Design review of a minibinder against a Planctomycetota nucleotidyltransferase

A tyrosine on one of the target's helices was the landmark of this site, with glutamine, arginine and glutamate side chains nearby and a tryptophan and a short hydrophobic loop farther along the surface. The target was a nucleotidyltransferase from Planctomycetota, possibly a single domain of it, and the binder was a helical protein of 86 residues. Structures and binding changes alike were computed rather than measured, each outcome reflecting how a structure prediction model rated that variant's interface.

Target sequence: MLELASFGKVIGLLKESMDWYRDESAVAPREILRDSVIQRFEYTYELAWKMMKRWLEINIGASYVDGISRKELFRMAAEQRLIDDPVKWFEYHEARNQTSHIYDESVAQDVFNVVGSFLDDVKKFFKTLEKHND

Starting binder sequence: QEEFWFDVNNENLLKFLQSLIEFWQAVAEEAEDEEFADLFNKLEEVFAEIKAAAKEGNQEEAQYYLREFYQYYRELYQIYREFLEQ

Computed backbone of the complex, before any changes:
């Protein structure tokens, strides 16, 4: 019921930004390439947990989802087999919060280290949503 | 020398800017916010000027609009972060 095509497109755009950043080509200043990755990570993460929440509201019931924390959301999503490991999604949530301090070089590197793992997990989540879209 | 001058023959830079446009278009469509949409429209207009300047081989004009593009891009990013608070 969620707009899977839009979600899939945004995941692809995040992957593109990582590819440009890793390629070390002089396509654009390194700061702009970095910012593109961070921005697309932020948006993709926000979209992912919102789609997770929407799926649970529709399939489990809005009363069970209303007012729960982000950690409770990820635990519930794991119980429903939407994701494999909620602890990794806790890490993605923390990385998302750290983007507010991205001007700190050590914070930026920590976030980039997480984005690769996030791409793998969000692609799995996307595939799981496709299977449930019957 | 130290700036990344816009080389009007640099198709990879245009592809990268197009990808930025596609991403921010997706964000703008979801946000449904007039201020964000107005700023995105300015970004699109400036990108169109970069493409036109590149097609004409006008290096100076392309560089001028590239600076404007980065300025609007930074403003858009700043507002975007505020909207994530909901």
């Amino acid at each position: 019921m969620l707009e899977l095509a839009s979600f899939g497109k945004v995941i692809g755009l995040l992957k593109e930004s990582m590819d440009w950043y890793r390629d070390e080509s002089a396509v654009a200043p390194r700061e702009i390439l970095r910012d593109s990755v961070i921005q697309r990570f932020e948006y993709t993460y926000e979209l992912a947990w919102k789609m997770m929440k929407r799926w649970l509201e529709i399939n489990i019931g809005a009363s069970y989802v209303d007012g729960i924390s982000r950690k409770e959301l990820f635990r519930m999503a794991a119980e429903q087999r939407l994701i494999d490991d909620p602890v990794k999604w806790f890490e993605y949530h923390e990385a998302r919060n750290q983007t507010s301090h991205i001007y700190d070089e050590s914070v930026a590197q920590d976030v980039f280290n997480v984005v690769g793992s996030f791409l793998d997990d969000v692609k799995k989540f996307f595939k799981t949503l496709e299977k449930h879209n019957d | 020398q130290e700036e990344f001058w816009f080389d009007v023959n640099n198709e990879n830079l245009l592809k990268f800017l197009q990808s930025l446009i596609e991403f921010w278009q997706a964000v703008a469509e979801e946000a449904e916010d007039e201020e964000f949409a107005d700023l995105f429209n300015k970004l699109e207009e400036v990108f169109a000027e970069i493409k036109a300047a590149a097609k004409e081989g006008n290096q100076e004009e392309a560089q001028y609009y590239l600076r404007e593009f980065y300025q609007y891009y930074r403003e858009l990013y700043q507002i975007y972060r505020e909207f994530l608070e909901q």

The binder's first helix placed F16 against target W20 and its neighbours, and F23 beside the landmark tyrosine, target Y43. Its third helix presented Y70, Y73, Y77 and Y80 along the target helix running from I32 to Y43. Each candidate was made from, and compared with, the working design, meaning the best one up to that point. All substitutions were in the binder.

(1) F23Y was predicted to impair binding severely. In the first helix, F23 had rested against target L13, Q39, R40 and Y43. The tyrosine version could not be placed on the target with confidence, so its contacts were unknown. Since the only addition was a hydroxyl, this enclosed spot probably accommodated a polar group at the ring's tip poorly.

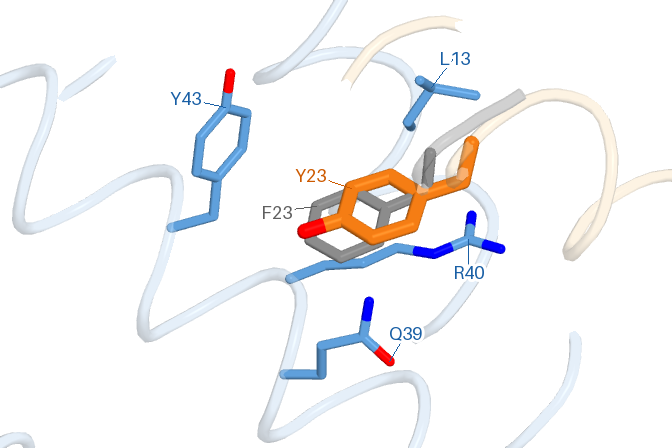
F23Y is shown with the old side chain in gray, the new one in orange, and target L13, Q39, R40 and Y43 in blue. Here and below, any dashes link polar atoms that lie close in one sampled model; the text goes by what most predictions agree on, which may be fewer bonds.

(2) K15R, F23H, A26Q and E30Q, all in the first helix, were together predicted to weaken binding. Binder H23 still met target R40 and Y43 but no longer reached L13 or Q39. Binder Q26 gained packing on target V10, Q30 loosened from target Y43, and R15 only grazed target W20, as the lysine had. The smaller, more polar ring at 23 was a plausible cause, though it was not tested alone.

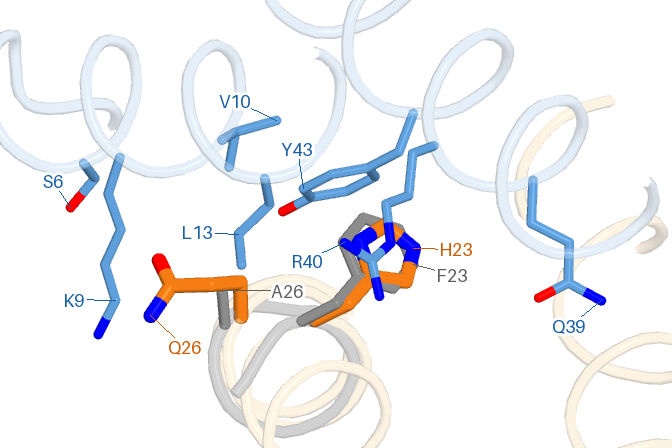
F23H and A26Q are shown with target K9, V10, L13, Q39, R40 and Y43.

(3) The combination of L13I, V27A, E30Y and R81K was predicted to be neutral. Binder A27 and Y30 both kept their predecessors' contact with target Y43, and I13 settled against target V27. In the third helix, K81 gave up the arginine's salt bridge to target E42 and hydrogen bond to S100. Those polar links appeared dispensable, unless the other changes offset their loss.

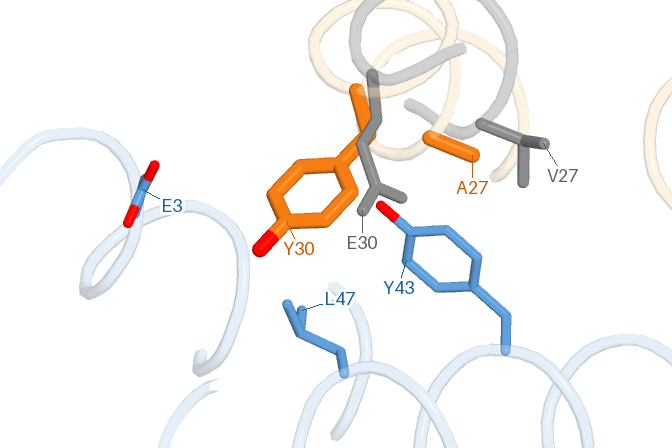
E30Y and V27A are shown with target E3, Y43 and L47.

(4) L13A, F23W, Y77F and Y80H were predicted to leave binding about the same. Binder W23 retained the phenylalanine's partners, extended to target V10 and hydrogen-bonded to Q39. Binder H80 exchanged a hydrogen bond to the backbone of target Y43 for one to Q39, while F77 added target D35 and A13 touched target V27. Position 23 seemed able to hold a larger aromatic ring, at least in this company.

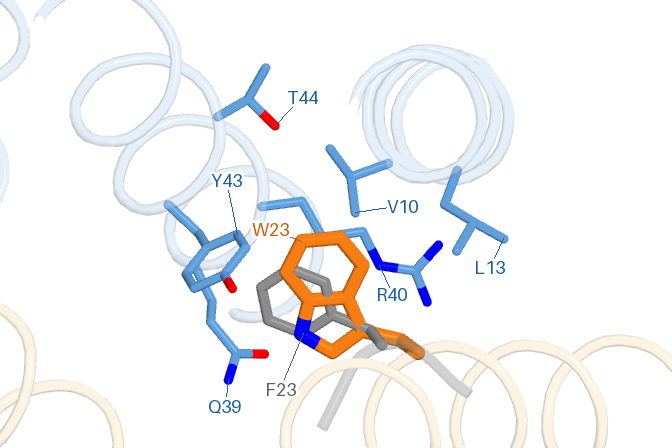
F23W is shown among target V10, L13, Q39, R40 and Y43.

(5) On its own, Y73H was predicted to be deleterious. The third-helix tyrosine had both packed against target Q39 and hydrogen-bonded to it, whereas histidine scarcely reached it. The shorter side chain probably could not span the gap between the helices.

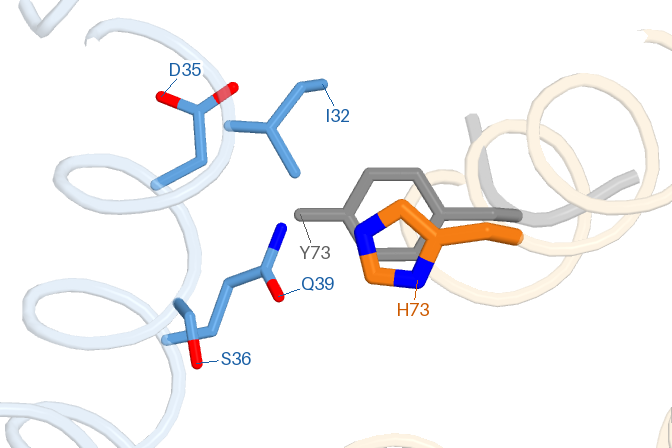
Y73H is shown with target I32, D35, S36 and Q39.

(6) No appreciable change in binding was predicted for E22L, W24M, E30V and Y73R. The binder shifted on the target, with L22 meeting target L13 and V30 moving from target Y43 to S6, F7 and L47, while M24 lost the tryptophan's contact with target Q39. Binder R73 kept a hydrogen bond to that glutamine, consistent with a need for reach at 73, although the shift complicated the comparison.

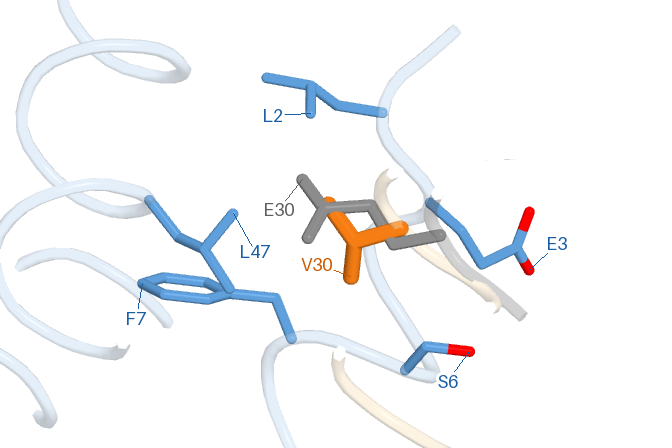
E30V is shown near target S6, F7 and L47, with the old binder laid onto the new pose.

(7) A large loss of binding was predicted for V27L. Like valine, the leucine lay against target Y43, but binder E30, about a turn farther along the first helix, lost its contact with that ring. This small difference did not fully explain the result. With alanine tolerated in candidate 3, the likeliest inference was that there was little room for a longer side chain.

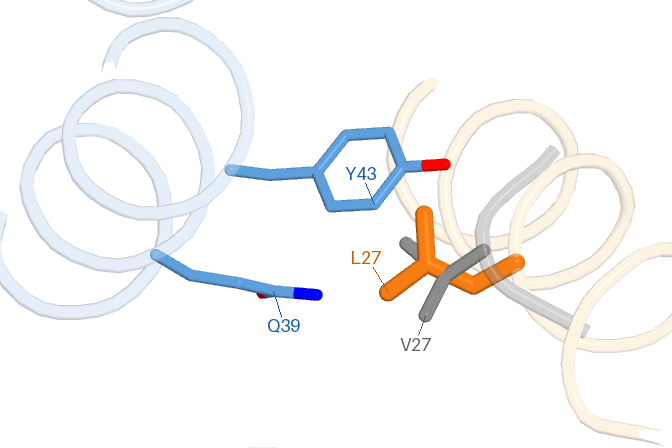
V27L is shown beside target Q39 and Y43.

(8) F16M was predicted to weaken binding. The phenylalanine had spread across target W20, A28, I32, L33 and S36, and methionine let go of I32 and S36. Binder L13 picked up target A28, but a narrow, flexible chain apparently covered this largely hydrophobic patch less well than a flat ring. The starting sequence remained the working design.

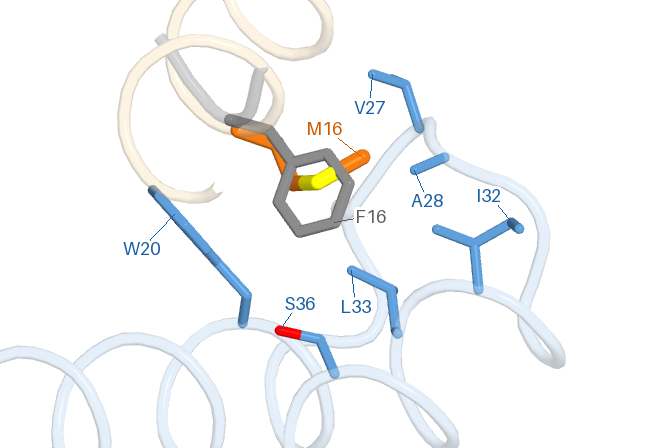
F16M is shown with target W20, A28, I32, L33 and S36.

(9) A26I was predicted to improve binding. The first-helix alanine had only brushed target V10 and Y43, while isoleucine packed against K9 and V10, probably filling spare space with nonpolar surface suited to the valine and the lysine's hydrocarbon stem. Elsewhere, binder F4, Y70 and Y80 gained contacts with target V27, P29 and Q39, respectively. This candidate became the working design.

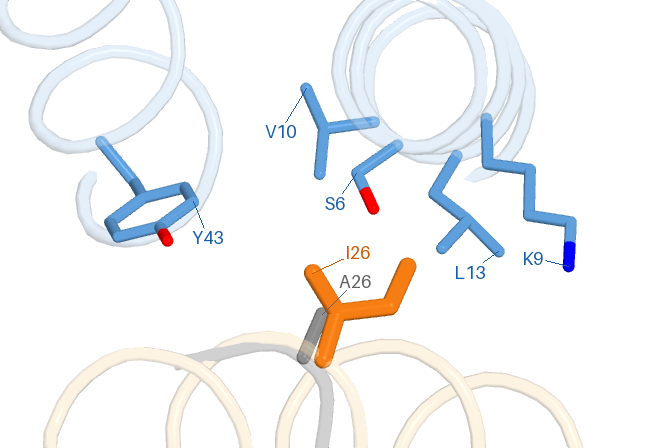
A26I is shown with target S6, K9, V10, L13 and Y43.

(10) Together, L13N, F16L, F23Y and Y77F were predicted to be strongly deleterious. Binder N13 drew back from target V27, and L16 lost target I32 and S36, just as methionine had. Binder Y23 made a hydrogen bond to the backbone of target Q39 and F77 reached target Y103, but binder Y73 lost its hydrogen bond to Q39. The result agreed with candidates 1 and 8 without isolating a cause.

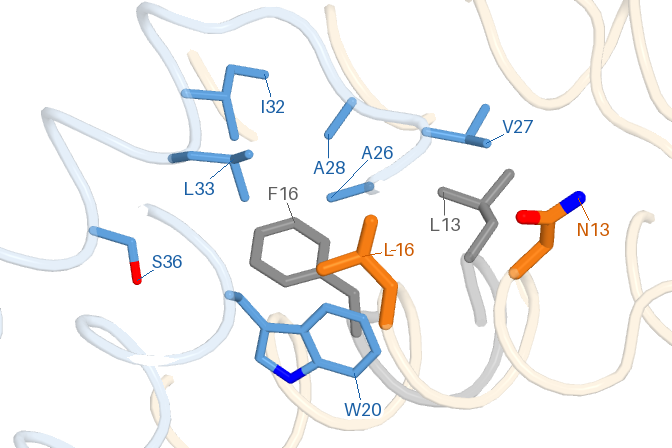
F16L and L13N are shown with target W20, V27, A28, I32, L33 and S36.

(11) Y80F was predicted to have little effect on binding. Removing the hydroxyl from this third-helix residue eliminated hydrogen bonds to the backbone of target Q39 and Y43, while the ring stayed against both residues. A few contacts also lapsed at binder F4, Y70 and Y73. The hydroxyl seemed to contribute little, and the working design kept its tyrosine.

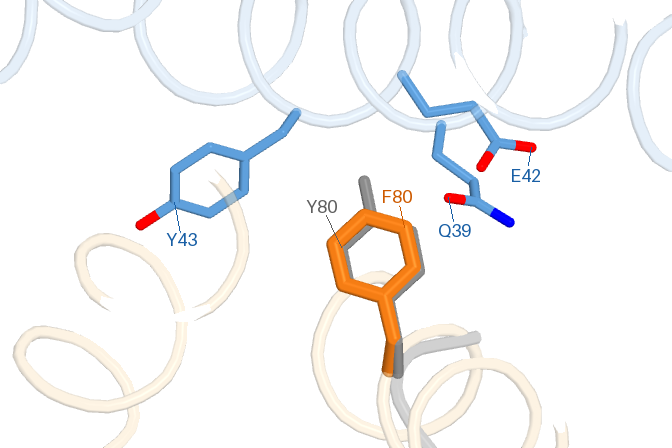
Y80F is shown with target Q39, E42 and Y43.

(12) L13M was predicted to strengthen binding. Methionine packed on V27 in the target's loop, as leucine did in the working design, and nearby binder F16 now touched that valine too. The contacts changed little, so the explanation was tentative: an unbranched chain may have let the first helix fit the loop more closely. L13M was carried forward with A26I.

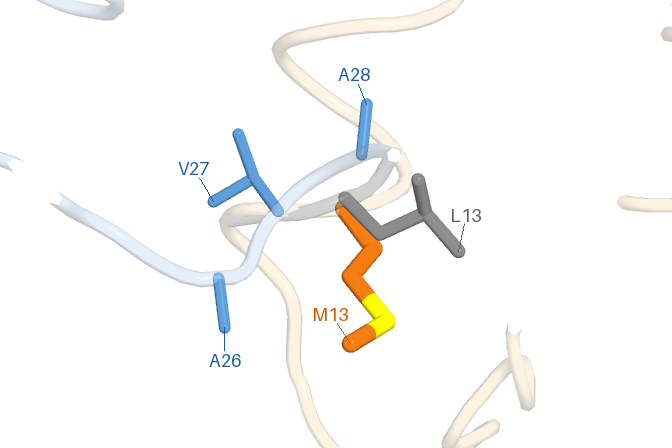
L13M is shown against target A26, V27 and A28.

(13) The prediction for N12E was neutral. The first-helix asparagine had only skimmed target V27, whereas glutamate packed on it and hydrogen-bonded to target W20. A hydrogen bond at the interface's edge may have gained little over the ones both groups could make with water. The substitution was not kept.

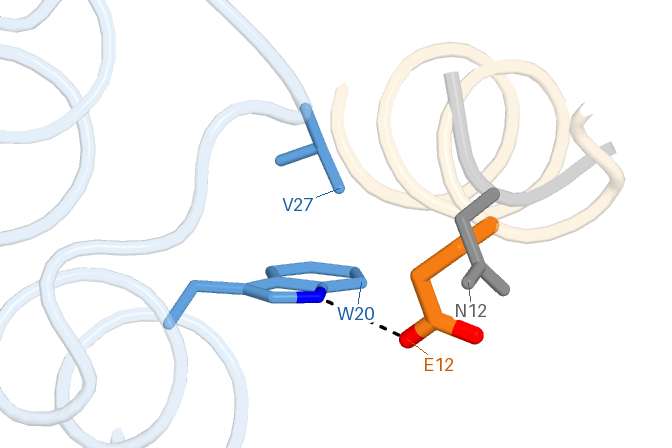
N12E is shown with target W20 and V27.

(14) Y80F, now in the design carrying M13, was again predicted to be neutral. The backbone hydrogen bonds disappeared as before, while the ring lay against target Q39, E42 and Y43 and binder L84 met target E46. This supported the view that the hydroxyl was optional. The working design was unchanged.

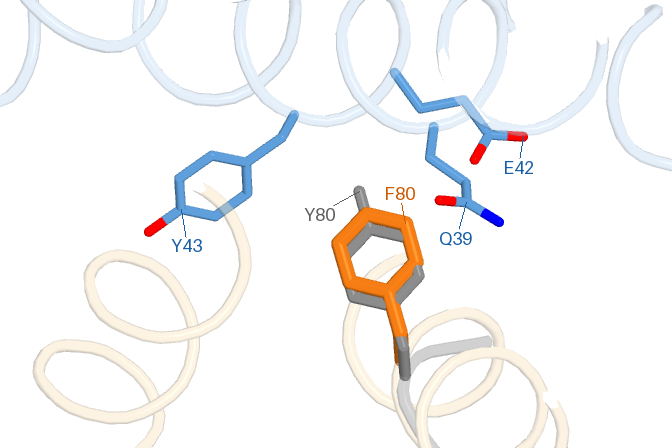
Y80F is shown in the M13 background with target Q39, E42 and Y43.

(15) F4Y, W5Y, Y73W and Y80F were jointly predicted to be beneficial. Binder W73 lost the tyrosine's hydrogen bond but lay across target I32, D35, S36 and Q39, and binder Y77 gained a hydrogen bond to target E42. In the binder's opening loop, Y4 kept only target P29 and residue 5 still made no stable contact, while in the third helix F80 kept only target Y43. The broad indole was the most plausible source of the gain, but no candidate isolated it. All four substitutions entered the working design.

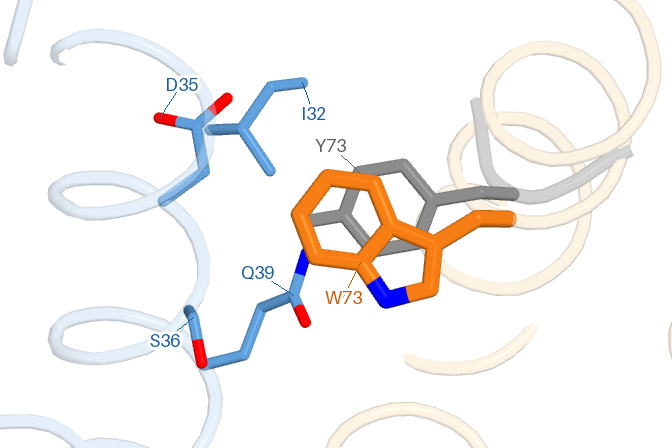
Y73W is shown with target I32, D35, S36 and Q39.

(16) Y4Q, F23L, E30S and Y70K were predicted to weaken binding greatly. Binder L23 held target L13 and Y43 but lost Q39 and R40. Binder K70 left target I32, and S30 traded a hydrogen bond to target S6 for contact with L2. Binder Q4 added target E31 and I32, yet binder M13 and F16 came away from target V27. The loss of rings at 23 and 70 may have mattered, though the effects could not be separated.

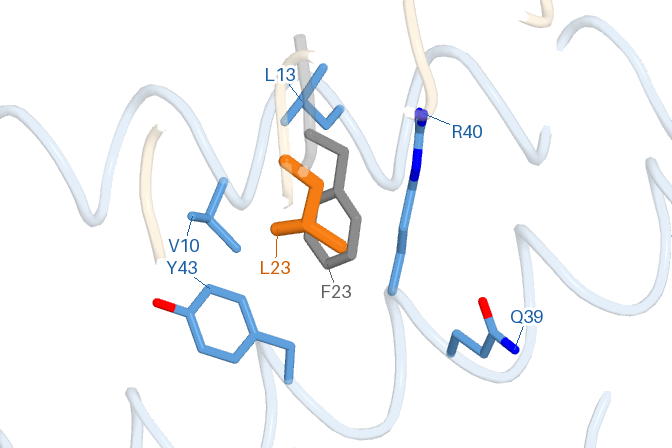
F23L is shown among target V10, L13, Q39, R40 and Y43.

(17) Binding was predicted to be sharply impaired by M13R, F23I, Y77F and Q86M. Binder I23 gained target V10 but lost R40, and binder S19 lost its hydrogen bond to target E16. Binder R13 bonded to the backbone of target A26, F77 packed on target E42 instead of hydrogen-bonding to it, and terminal residue 86 stayed clear of the target. As in candidate 16, an aliphatic residue at 23 accompanied a large loss, with other changes possibly contributing.

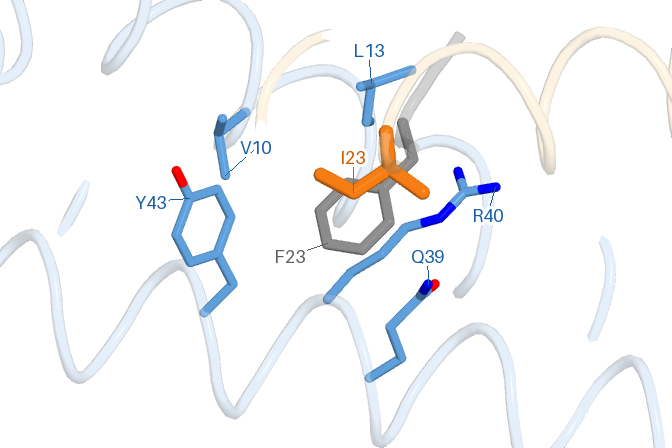
F23I is shown among target V10, L13, Q39, R40 and Y43.

(18) D38A was predicted to make no real difference to binding. The position lay in the second helix, where neither side chain made a lasting contact with the target, so removing the charge probably had little to disturb. It was not adopted.

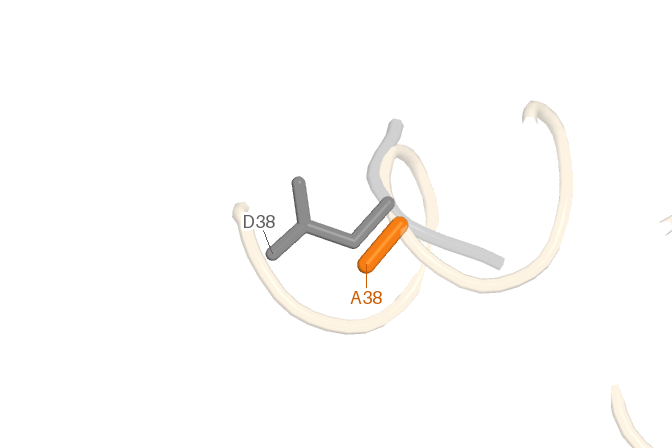
D38A is shown with no target residue close enough to be drawn.

(19) D7P was likewise predicted to be neutral. Neither aspartate nor proline engaged the target from this spot in the opening loop, and any stiffening of the backbone brought no evident advantage. The working design stood.

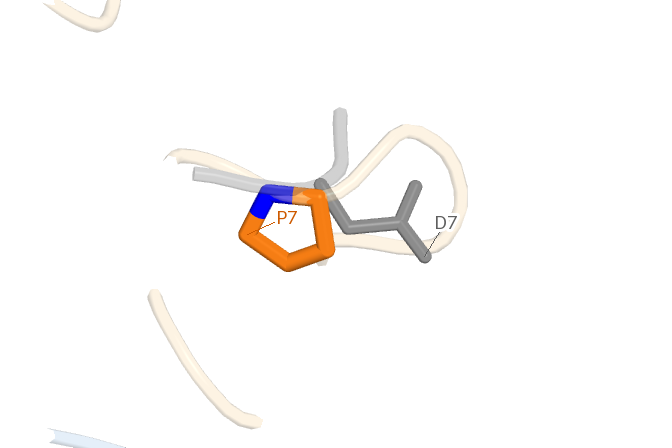
D7P is shown without target residues, none being near enough to draw.

The best design overall was candidate 15, which carried F4Y, W5Y, L13M, A26I, Y73W and Y80F. Its interface was modelled with confidence, and it was predicted to bind far better than the starting design.

Final binder sequence: QEEYYFDVNNENMLKFLQSLIEFWQIVAEEAEDEEFADLFNKLEEVFAEIKAAAKEGNQEEAQYYLREFYQYWRELYQIFREFLEQ

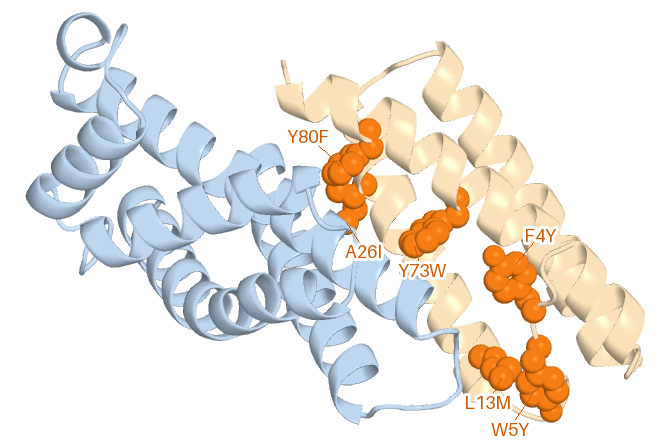
The whole final complex is shown with the target in pale blue, the binder in pale orange, and side chains that differ from the start as orange spheres.

For this target, the predictions favored close nonpolar packing from the binder's first and third helices. The first helix was best served by phenylalanine at 16, over target W20, A28, I32 and L33, and at 23, among target L13, Q39, R40 and Y43. It also favored methionine at 13 against target V27, isoleucine at 26 against target K9 and V10, and a small residue such as valine at 27 against target Y43. Binder S19 hydrogen-bonded to target E16 and R40 in both the starting and final designs, but was never varied. On the third helix, the predictions favored a long side chain at 73 that reached target Q39, with tryptophan in the best design, and accepted either tyrosine or phenylalanine at 80.

The predictions argued most firmly against tyrosine at binder position 23 and leucine at 27, and also against methionine at 16 and histidine at 73. Histidine or aliphatic residues at 23, leucine at 16 and strongly polar residues at 13 looked unfavorable, though only in combinations. An added hydrogen bond at the edge and changes away from the interface brought no predicted gain on their own.